Side-chain replacements in a minibinder against an MD-2-related lipid-recognition protein

The target is an MD-2-related lipid-recognition domain-containing protein from Opisthorchiidae.

Target sequence: MQTIILLIGVCCCSQVRGQPKWKDCSDRTGVVTTFTIKECPREPCVLAAGHKITGRIEFVSTRSHKDVVIWMSIPIVFGLRKWIKLPYPYSDGCRYATPHCPIQRGLKYTVEVQAIVPKVKYNGSAQLSLYDSKNYKIVCVDLRLIIQ

Starting binder sequence: QETEIEKQKKIFVKKLKKKVRKLLKNGNKEKAKKMLEKVLKILEKVLKETEDENQQKQIKFFIKVVKKLLKALA

Folding the sequences together gives this model.
Amino acid sequence: MQTIILLIGVCCCSQVRGQPKWKDCSDRTGVVTTFTIKECPREPCVLAAGHKITGRIEFVSTRSHKDVVIWMSIPIVFGLRKWIKLPYPYSDGCRYATPHCPIQRGLKYTVEVQAIVPKVKYNGSAQLSLYDSKNYKIVCVDLRLIIQ
Amino acid sequence: QETEIEKQKKIFVKKLKKKVRKLLKNGNKEKAKKMLEKVLKILEKVLKETEDENQQKQIKFFIKVVKKLLKALA
């Protein structure tokens, strides 16, 4: 016997709250407080190849950084990752940071991330990472990414 | 402070050698060779697709490690 309450309960448990599921992979370099993708209102996060997407990452860094470079990465083999810097100007996170760079340790920042979804099929783990130009990690989010 | 490049080098070398040693302990020398050949093909493809100079150097290092292991198993 199914009730309307049970069906509603199942829908609530299976729904994505308008945000992709993500994990903080910053280790101890910072803390990600919020991550959203405008074009991914619910799980699973399915992105259309060749389309523009807008993400937002809100974080606090444990260190100060002069600048912000935005990277994506995917796993390859034996812990190796393929690193993909966003194309300029989207790779320059300071253009899209609030408040503006530099990044002061202990203060909250929001960086808007804009990207064109590559024209590939993908279903797996991906990481969005913020580094400075000296290659020190600032923050990292891990998410499941589906590209059709 | 250790860079991300040095961390990835250590992780890759450690995991790769561990897998090869496990296969050799189990008498699977041919499987170890085939796995290393597949890894080499993947790394060579990724190298061709990589424009960043630092990543190219890193991938070239991993290719050298895999080739050295293949030579040792020949």
């Amino acid at each position: 016997m199914q009730t309307i309450i049970l069906l509603i309960g199942v829908c609530c448990c299976s729904q994505v709250r308008g945000q992709p599921k993500w994990k903080d992979c910053s280790d101890r370099t910072g803390v990600v407080t919020t991550f959203t993708i405008k074009e991914c209102p619910r799980e699973p996060c399915v992105l259309a190849a060749g389309h523009k997407i807008t993400g937002r990452i809100e974080f606090v860094s444990t260190r100060s950084h002069k600048d912000v470079v935005i990277w994506m990465s995917i796993p390859i083999v034996f812990g190796l990752r393929k690193w993909i810097k966003l194309p300029y100007p989207y790779s320059d996170g300071c253009r899209y940071a609030t408040p503006h760079c530099p990044i002061q340790r202990g203060l909250k920042y929001t960086v808007e991330v804009q990207a064109i979804v590559p024209k590939v099929k993908y279903n797996g783990s991906a990481q969005l990472s913020l580094y400075d130009s000296k290659n020190y990690k600032i923050v990292c989010v891990d998410l499941r990414l589906i590209i059709q | 402070q250790e860079t991300e490049i040095e961390k990835q080098k250590k992780i890759f070398v450690k995991k790769l050698k561990k897998k090869v040693r496990k296969l050799l302990k189990n008498g699977n020398k041919e499987k170890a060779k085939k796995m290393l050949e597949k890894v080499l093909k993947i790394l060579e493809k990724v190298l061709k697709e990589t424009e960043d100079e630092n990543q190219q150097k890193q991938i070239k290092f991993f290719i050298k490690v895999v080739k050295k292991l293949l030579k040792a198993l020949a």

All structures and binding effects described here are computed predictions, not measurements.

Trial 1. Should the binder replacement Lys15Arg be considered a gain of binding over the starting design? Prediction: No, binding is neutral. Both side chains lie against target Phe78 from helix 1, suggesting that either long stalk can cover the ring. The starting design remains the running best.

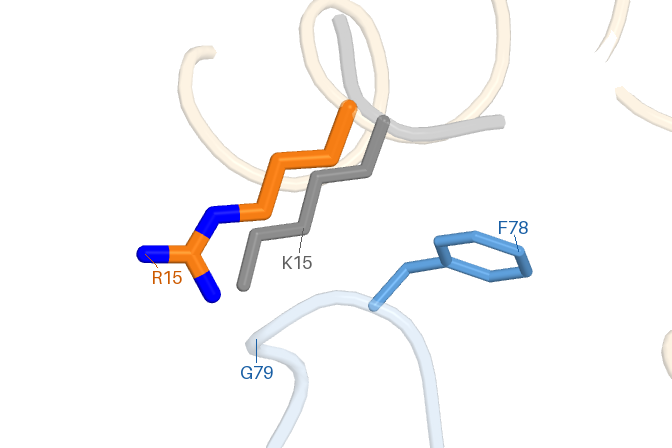
Lys15Arg beside target Phe78 and Gly79, with the old side chain gray, the new one orange and target residues blue. Each close-up shows one of several predicted models, with close polar atoms joined by dashes; some don't hold up in repeat predictions, and the text doesn't count them.

Trial 2. Is the combination of Glu49Gln, Gln55Val and Phe62Trp affinity-enhancing, affinity-reducing or neutral? Prediction: Strongly affinity-reducing. Originally, Glu49 in helix 2 forms a salt bridge with target Lys82, while in helix 3 Gln55 hydrogen-bonds to the backbone of target Trp83 and Phe62 meets target Leu80. The variant cannot be placed reliably, so lost charge, lost hydrogen bonding and added bulk are only possible causes.

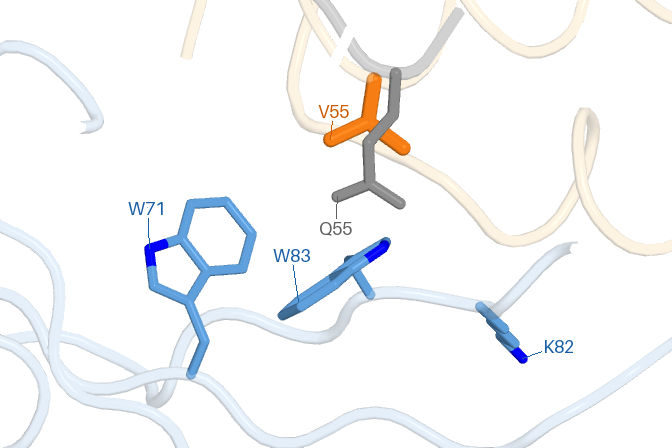
Gln55Val with target Trp71, Lys82 and Trp83.

Trial 3. Should Lys33Ile bind the target worse than the running best? Prediction: No, about the same. Neither residue at this helix 2 position keeps in contact with the target, which probably explains the tie. Binder Gln1 picks up target Arg63 without evident benefit.

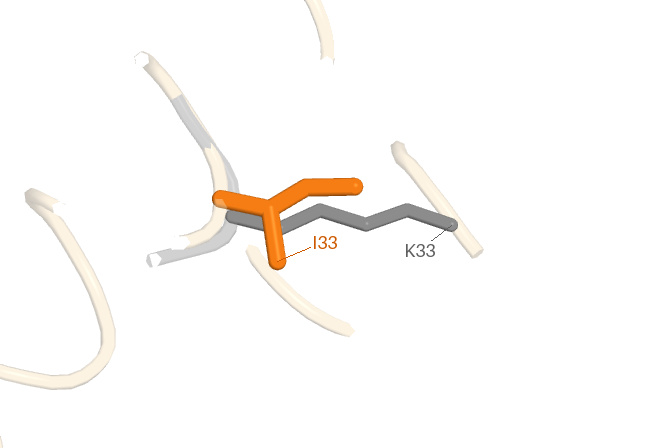
Lys33Ile, with no target residue close enough to draw.

Trial 4. Can a variant with Phe12Tyr, Val39Leu and Glu49Asp out-bind the running best? Prediction: No, it falls far short. Binder Phe12 and Val39 originally meet target Phe78 from helices 1 and 2. An added hydroxyl or larger branch might crowd that ring, and aspartate might not reach target Lys82, but there is no trustworthy model of the complex to tell these apart.

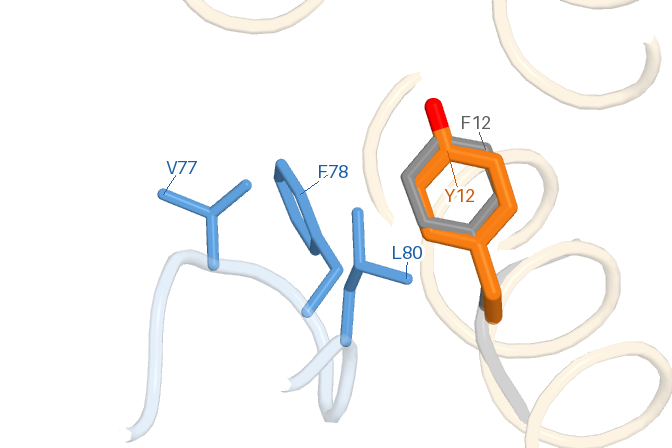
Phe12Tyr with target Val77, Phe78 and Leu80.

Trial 5. Do Gln8Val, Lys15Leu and Phe62Val make a gain-of-binding variant? Prediction: No, it loses a great deal of binding. Valine cannot make the hydrogen bond from binder Gln8 to target Trp83, and the other replacements alter side chains resting on target Phe78 and Leu80. The new binding arrangement is uncertain, and no single replacement can be blamed.

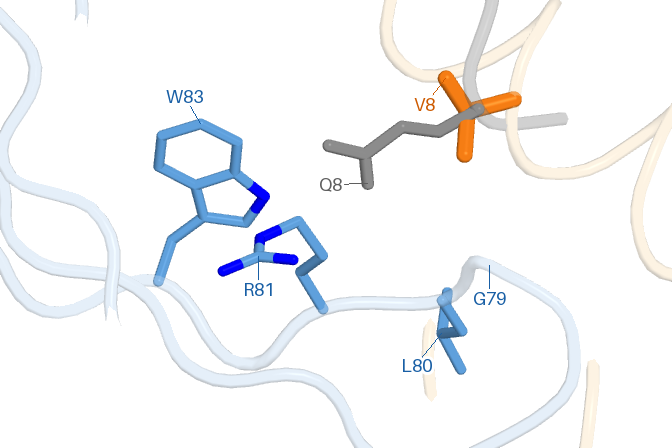
Gln8Val with target Gly79, Leu80, Arg81 and Trp83.

Trial 6. How should Gln1Asn be classified: affinity-enhancing, affinity-reducing or neutral? Prediction: Neutral. At the binder's N-terminus, glutamine rests against target Tyr136, whereas the shorter asparagine only grazes it. That contact appears to contribute little.

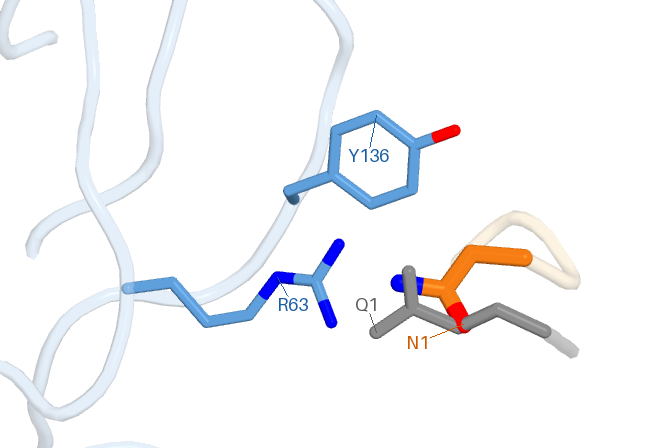
Gln1Asn with target Arg63 and Tyr136.

Trial 7. Is Gln55His expected to bind worse than the running best? Prediction: No, it should bind better. Histidine gives up the hydrogen bond to the backbone of target Trp83 but lies against both that residue and target Trp71. Its flat ring plausibly suits this aromatic patch better than an amide does. Binder Asp52 also gains target Trp71, while binder Val46 loses target Ile76. His55 is carried forward.

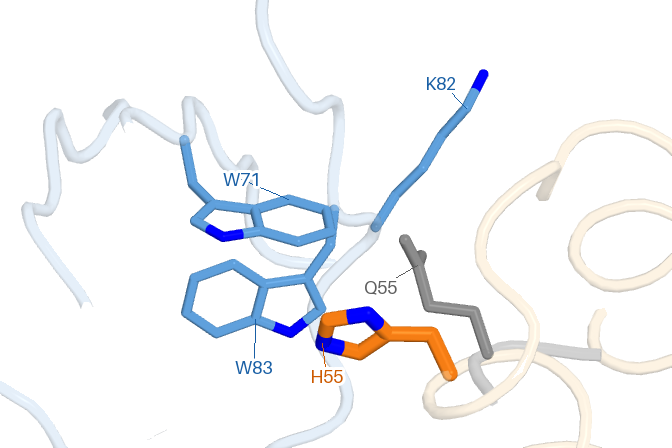
Gln55His with target Trp71, Lys82 and Trp83.

Trial 8. Can the Glu4Tyr, Ile11Leu and Glu49Tyr variant out-bind the running best? Prediction: No, it falls short. Binder Tyr4 keeps target Trp83 and Tyr131 and adds a backbone hydrogen bond with target Asn135, while binder Leu11 settles on target Gly79. However, the salt bridges to target Lys137 and Lys82 disappear, the latter giving way to a hydrogen bond involving backbone. The lost charge pairing may outweigh the added contacts.

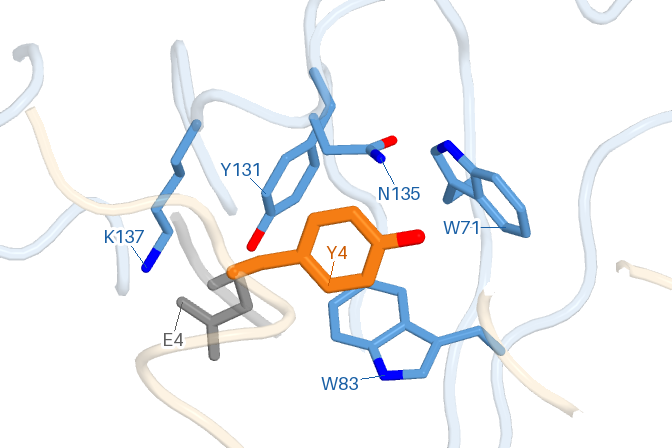
Glu4Tyr with target Trp83, Tyr131, Asn135 and Lys137.

Trial 9. Should Thr3Glu, Glu4Asp and Lys19Arg together count as a gain of binding? Prediction: No, binding is neutral. Along helix 1, position 3 loses target Tyr136, and position 4 trades its packing and its salt bridge with target Lys137 for a hydrogen bond to target Tyr131. Binder Arg19 still covers target Phe78. These effects may be small or may cancel.

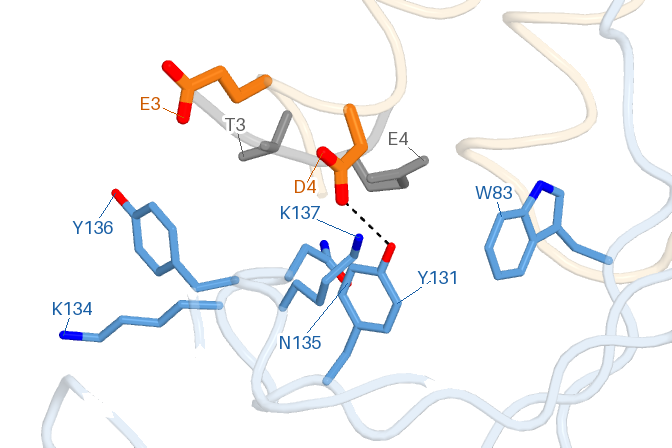
Glu4Asp and Thr3Glu with target Trp83, Tyr131, Tyr136 and Lys137.

Trial 10. Do Gln1Phe, Lys15Arg and His55Gln enhance affinity, reduce it or leave it unchanged? Prediction: They reduce it. Binder Phe1 loses glutamine's contacts with target Arg63 and Tyr136, and binder positions 52 and 55 both lose target Trp71. Lys15Arg is neutral alone, so undoing trial 7 is a likely cause, though Phe1 may contribute.

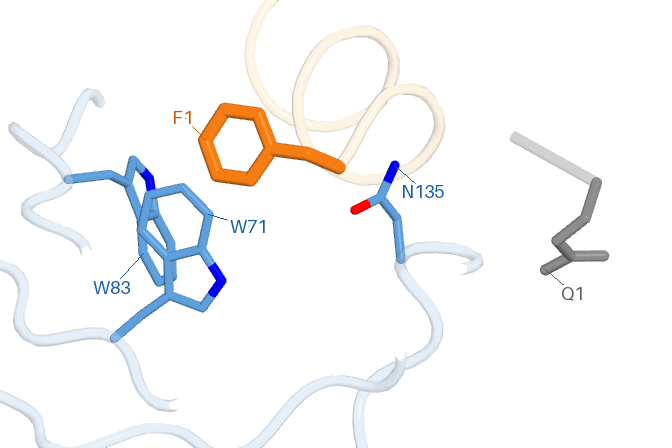
Gln1Phe with target Trp71, Trp83 and Asn135, the old binder laid onto the new pose.

Trial 11. Should a design with Gln1Met, Glu4Asp and Lys15Arg bind worse than the running best? Prediction: No, it should bind better. Binder Met1 keeps target Tyr136 but loses target Arg63. Binder Asp4 leaves target Trp83, retains the salt bridge to target Lys137 and hydrogen-bonds to target Tyr131, while Arg15 stays on target Phe78. Only methionine has not already appeared in a tie, but its effect is not isolated. All three replacements are carried forward.

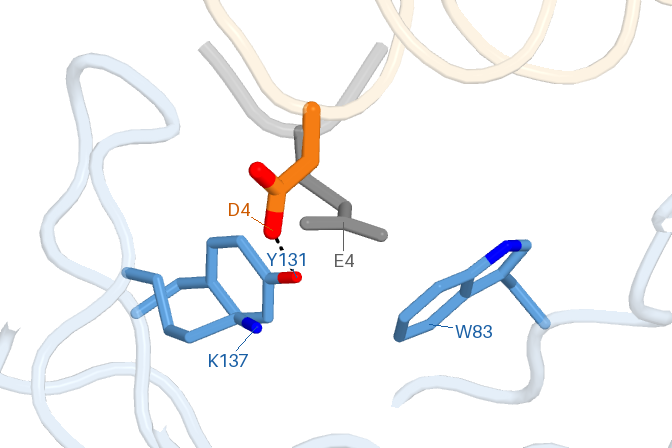
Glu4Asp with target Trp83, Tyr131 and Lys137.

Trial 12. Can Gln8Ser, Glu49Arg and Asp52Tyr together out-bind the running best? Prediction: No, they fall far short. Binder Ser8 hydrogen-bonds to the backbone of target Gly79, and Tyr52, in a binder loop, lies against target Trp71 and Lys85. Yet the salt bridges to target Lys82 and Lys85 are gone, and arginine puts a positive charge near the former. Poorer charge matching is a plausible explanation.

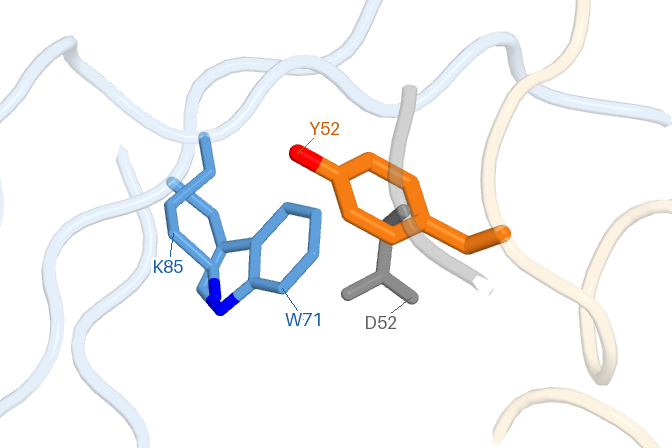
Asp52Tyr with target Trp71 and Lys85.

Trial 13. Is Ile42Leu a gain-of-binding variant? Prediction: No, binding is neutral. Leucine in helix 2 sits against target Ile76 and Val77, which isoleucine only brushes, while binder Met1 loses target Tyr136. The closer hydrophobic contact brings no evident net benefit, and Ile42 stays.

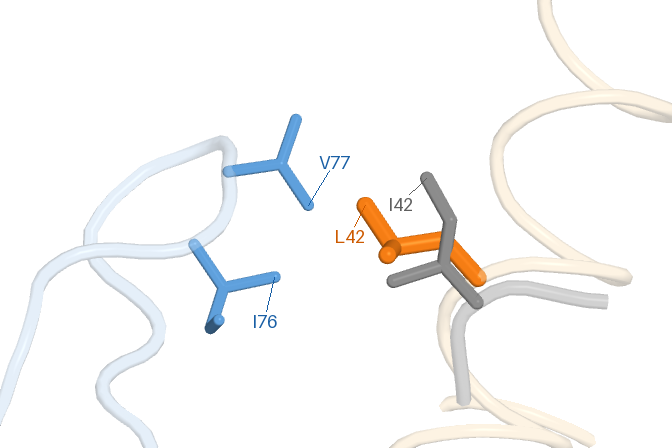
Ile42Leu with target Ile76 and Val77.

Trial 14. Is the Ile5Thr, Arg15Lys and Glu49Lys variant affinity-enhancing, affinity-reducing or neutral? Prediction: Strongly affinity-reducing. Binder position 5 loses only a faint contact with target Asn135, and Lys15 still covers target Phe78. Charge reversal at position 49 removes the salt bridge to target Lys82, making it the leading suspect, although it is not tested alone.

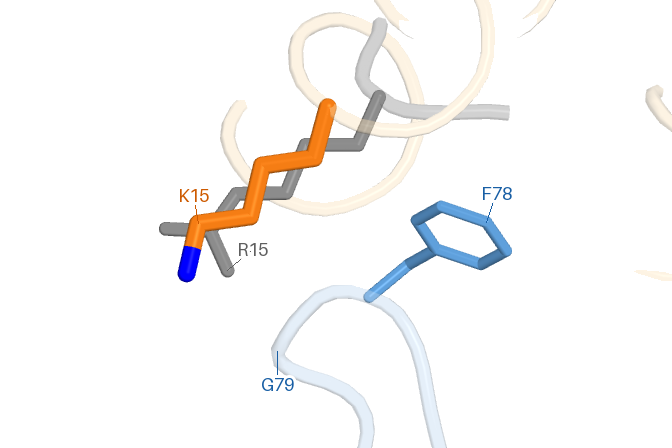
Arg15Lys with target Phe78 and Gly79.

Trial 15. Should Arg15Ile, Lys19Ile and Val39Phe leave the design binding worse than the running best? Prediction: Yes, far worse. All three positions still touch target Phe78, and Phe39 adds target Val77, but binder Phe12 loses its contact with the ring. Branched and bulky side chains may distort the pocket around it, despite being more hydrophobic.

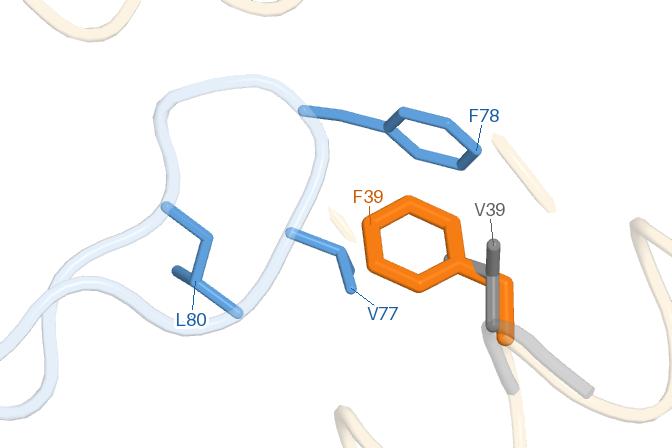
Val39Phe with target Val77, Phe78 and Leu80.

Trial 16. Can a binder with Thr3Glu, Gln8Glu and His55Asn out-bind the running best? Prediction: No, it falls short. Position 3 stays peripheral. Binder Glu8 gains hydrogen bonds to target Trp83 and the backbone of target Arg81, but Asn55 only skims target Trp71 and Trp83. Losing the histidine ring may cost more than the new bonds return.

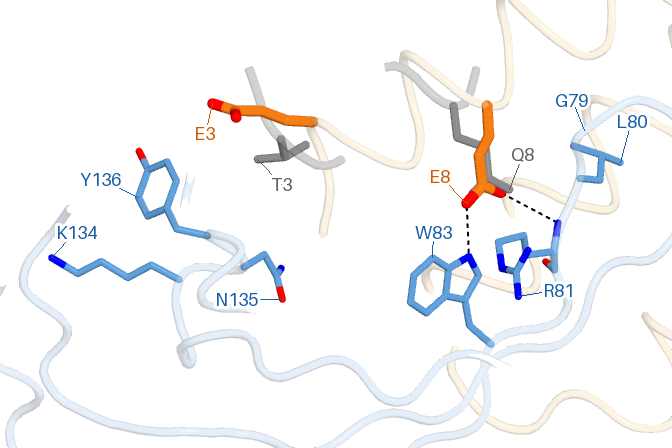
Gln8Glu and Thr3Glu with target Arg81, Trp83, Asn135 and Tyr136.

Trial 17. Should the Glu2Asn, Gln8Glu and Phe62Val design be considered a gain-of-binding variant? Prediction: Yes, and the gain is large. Where binder Gln8 only grazes target Trp83, Glu8 lies against it and target Arg81, with the same hydrogen bonds as in trial 16, now with His55 present. Binder Met1 moves from target Tyr136 onto target Trp71, Trp83 and Tyr131. Binder Asn2 and Val62 only brush target Asn135 and Leu80, respectively. The contacts suggest a role for Glu8, but the credit belongs to the set, which is carried forward.

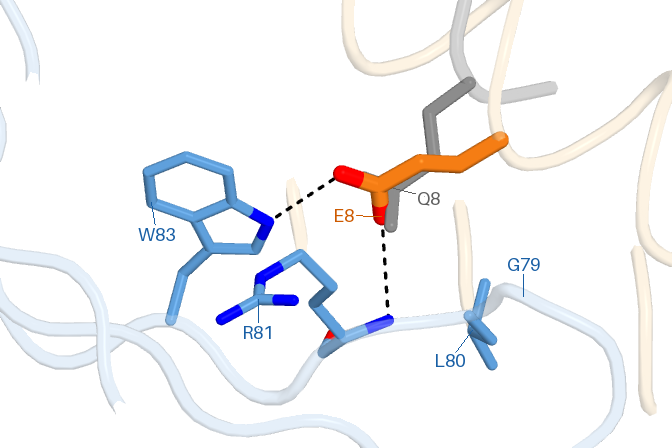
Gln8Glu with target Gly79, Leu80, Arg81 and Trp83.

Trial 18. Would Phe12Trp be classed as affinity-enhancing, affinity-reducing or neutral? Prediction: Strongly affinity-reducing. Tryptophan keeps target Phe78, reaches target Val77 and Leu80, and hydrogen-bonds to that valine's backbone, so the local contacts do not explain the loss. Binder Met1 does leave the target's aromatic patch, hinting that the larger ring shifts how helix 1 sits.

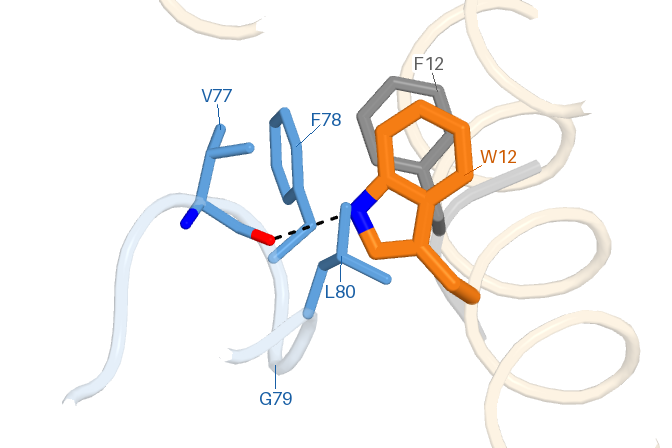
Phe12Trp with target Val77, Phe78, Gly79 and Leu80.

Trial 19. Should Met35Leu bind worse than the running best? Prediction: No, about the same. Both side chains meet target Phe78 from helix 2, so either medium-sized hydrophobic residue seems to serve. Met35 stays.

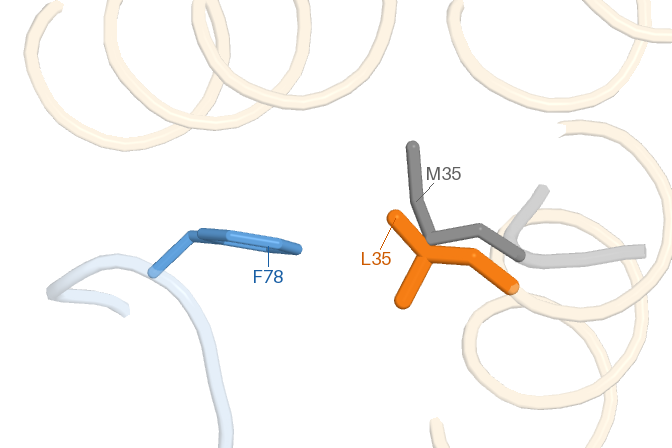
Met35Leu with target Phe78.

The overall best is the design from trial 17, predicted to bind far better than the start. It carries Gln1Met, Glu2Asn, Glu4Asp, Gln8Glu, Lys15Arg, Gln55His and Phe62Val.

Final binder sequence: MNTDIEKEKKIFVKRLKKKVRKLLKNGNKEKAKKMLEKVLKILEKVLKETEDENHQKQIKFVIKVVKKLLKALA

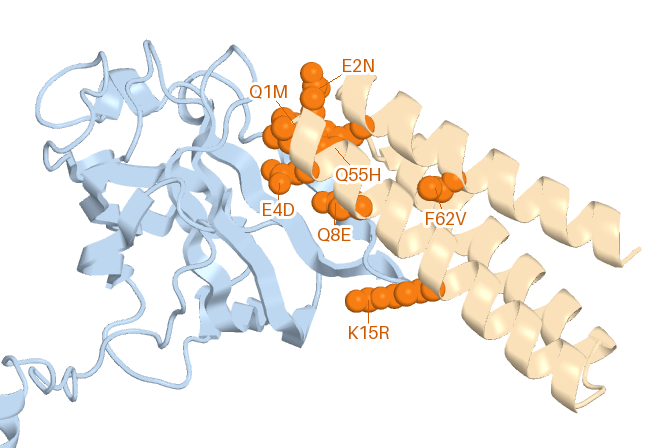
The whole final complex, with the target pale blue, the binder pale orange and side chains that differ from the start as orange spheres.

The predictions favor a binder that surrounds the target's loop residue Phe78 with Phe12, Leu16, Met35 and Val39, plus long lysine or arginine side chains at positions 15 and 19. Leucine is tolerated at 35, but extra bulk looks risky: tryptophan at 12 is harmful alone, and larger residues at 39 appear only in much poorer combinations.

At the aromatic patch of target Trp71, Trp83 and Tyr131, the predictions favor histidine at binder position 55, the only improvement isolated by a single replacement. Combinations also support glutamate at 8 for hydrogen bonding, a flexible, hydrophobic methionine at 1 and an acidic residue at 4. Position 62 does not need an aromatic ring in the final design.

Finally, they favor keeping binder Glu49 opposite target Lys82. Every variant that shortens this side chain, removes its charge or reverses it is predicted to bind worse, though each carries other replacements too. Giving up that salt bridge, or enlarging side chains merely to add contacts, is best avoided.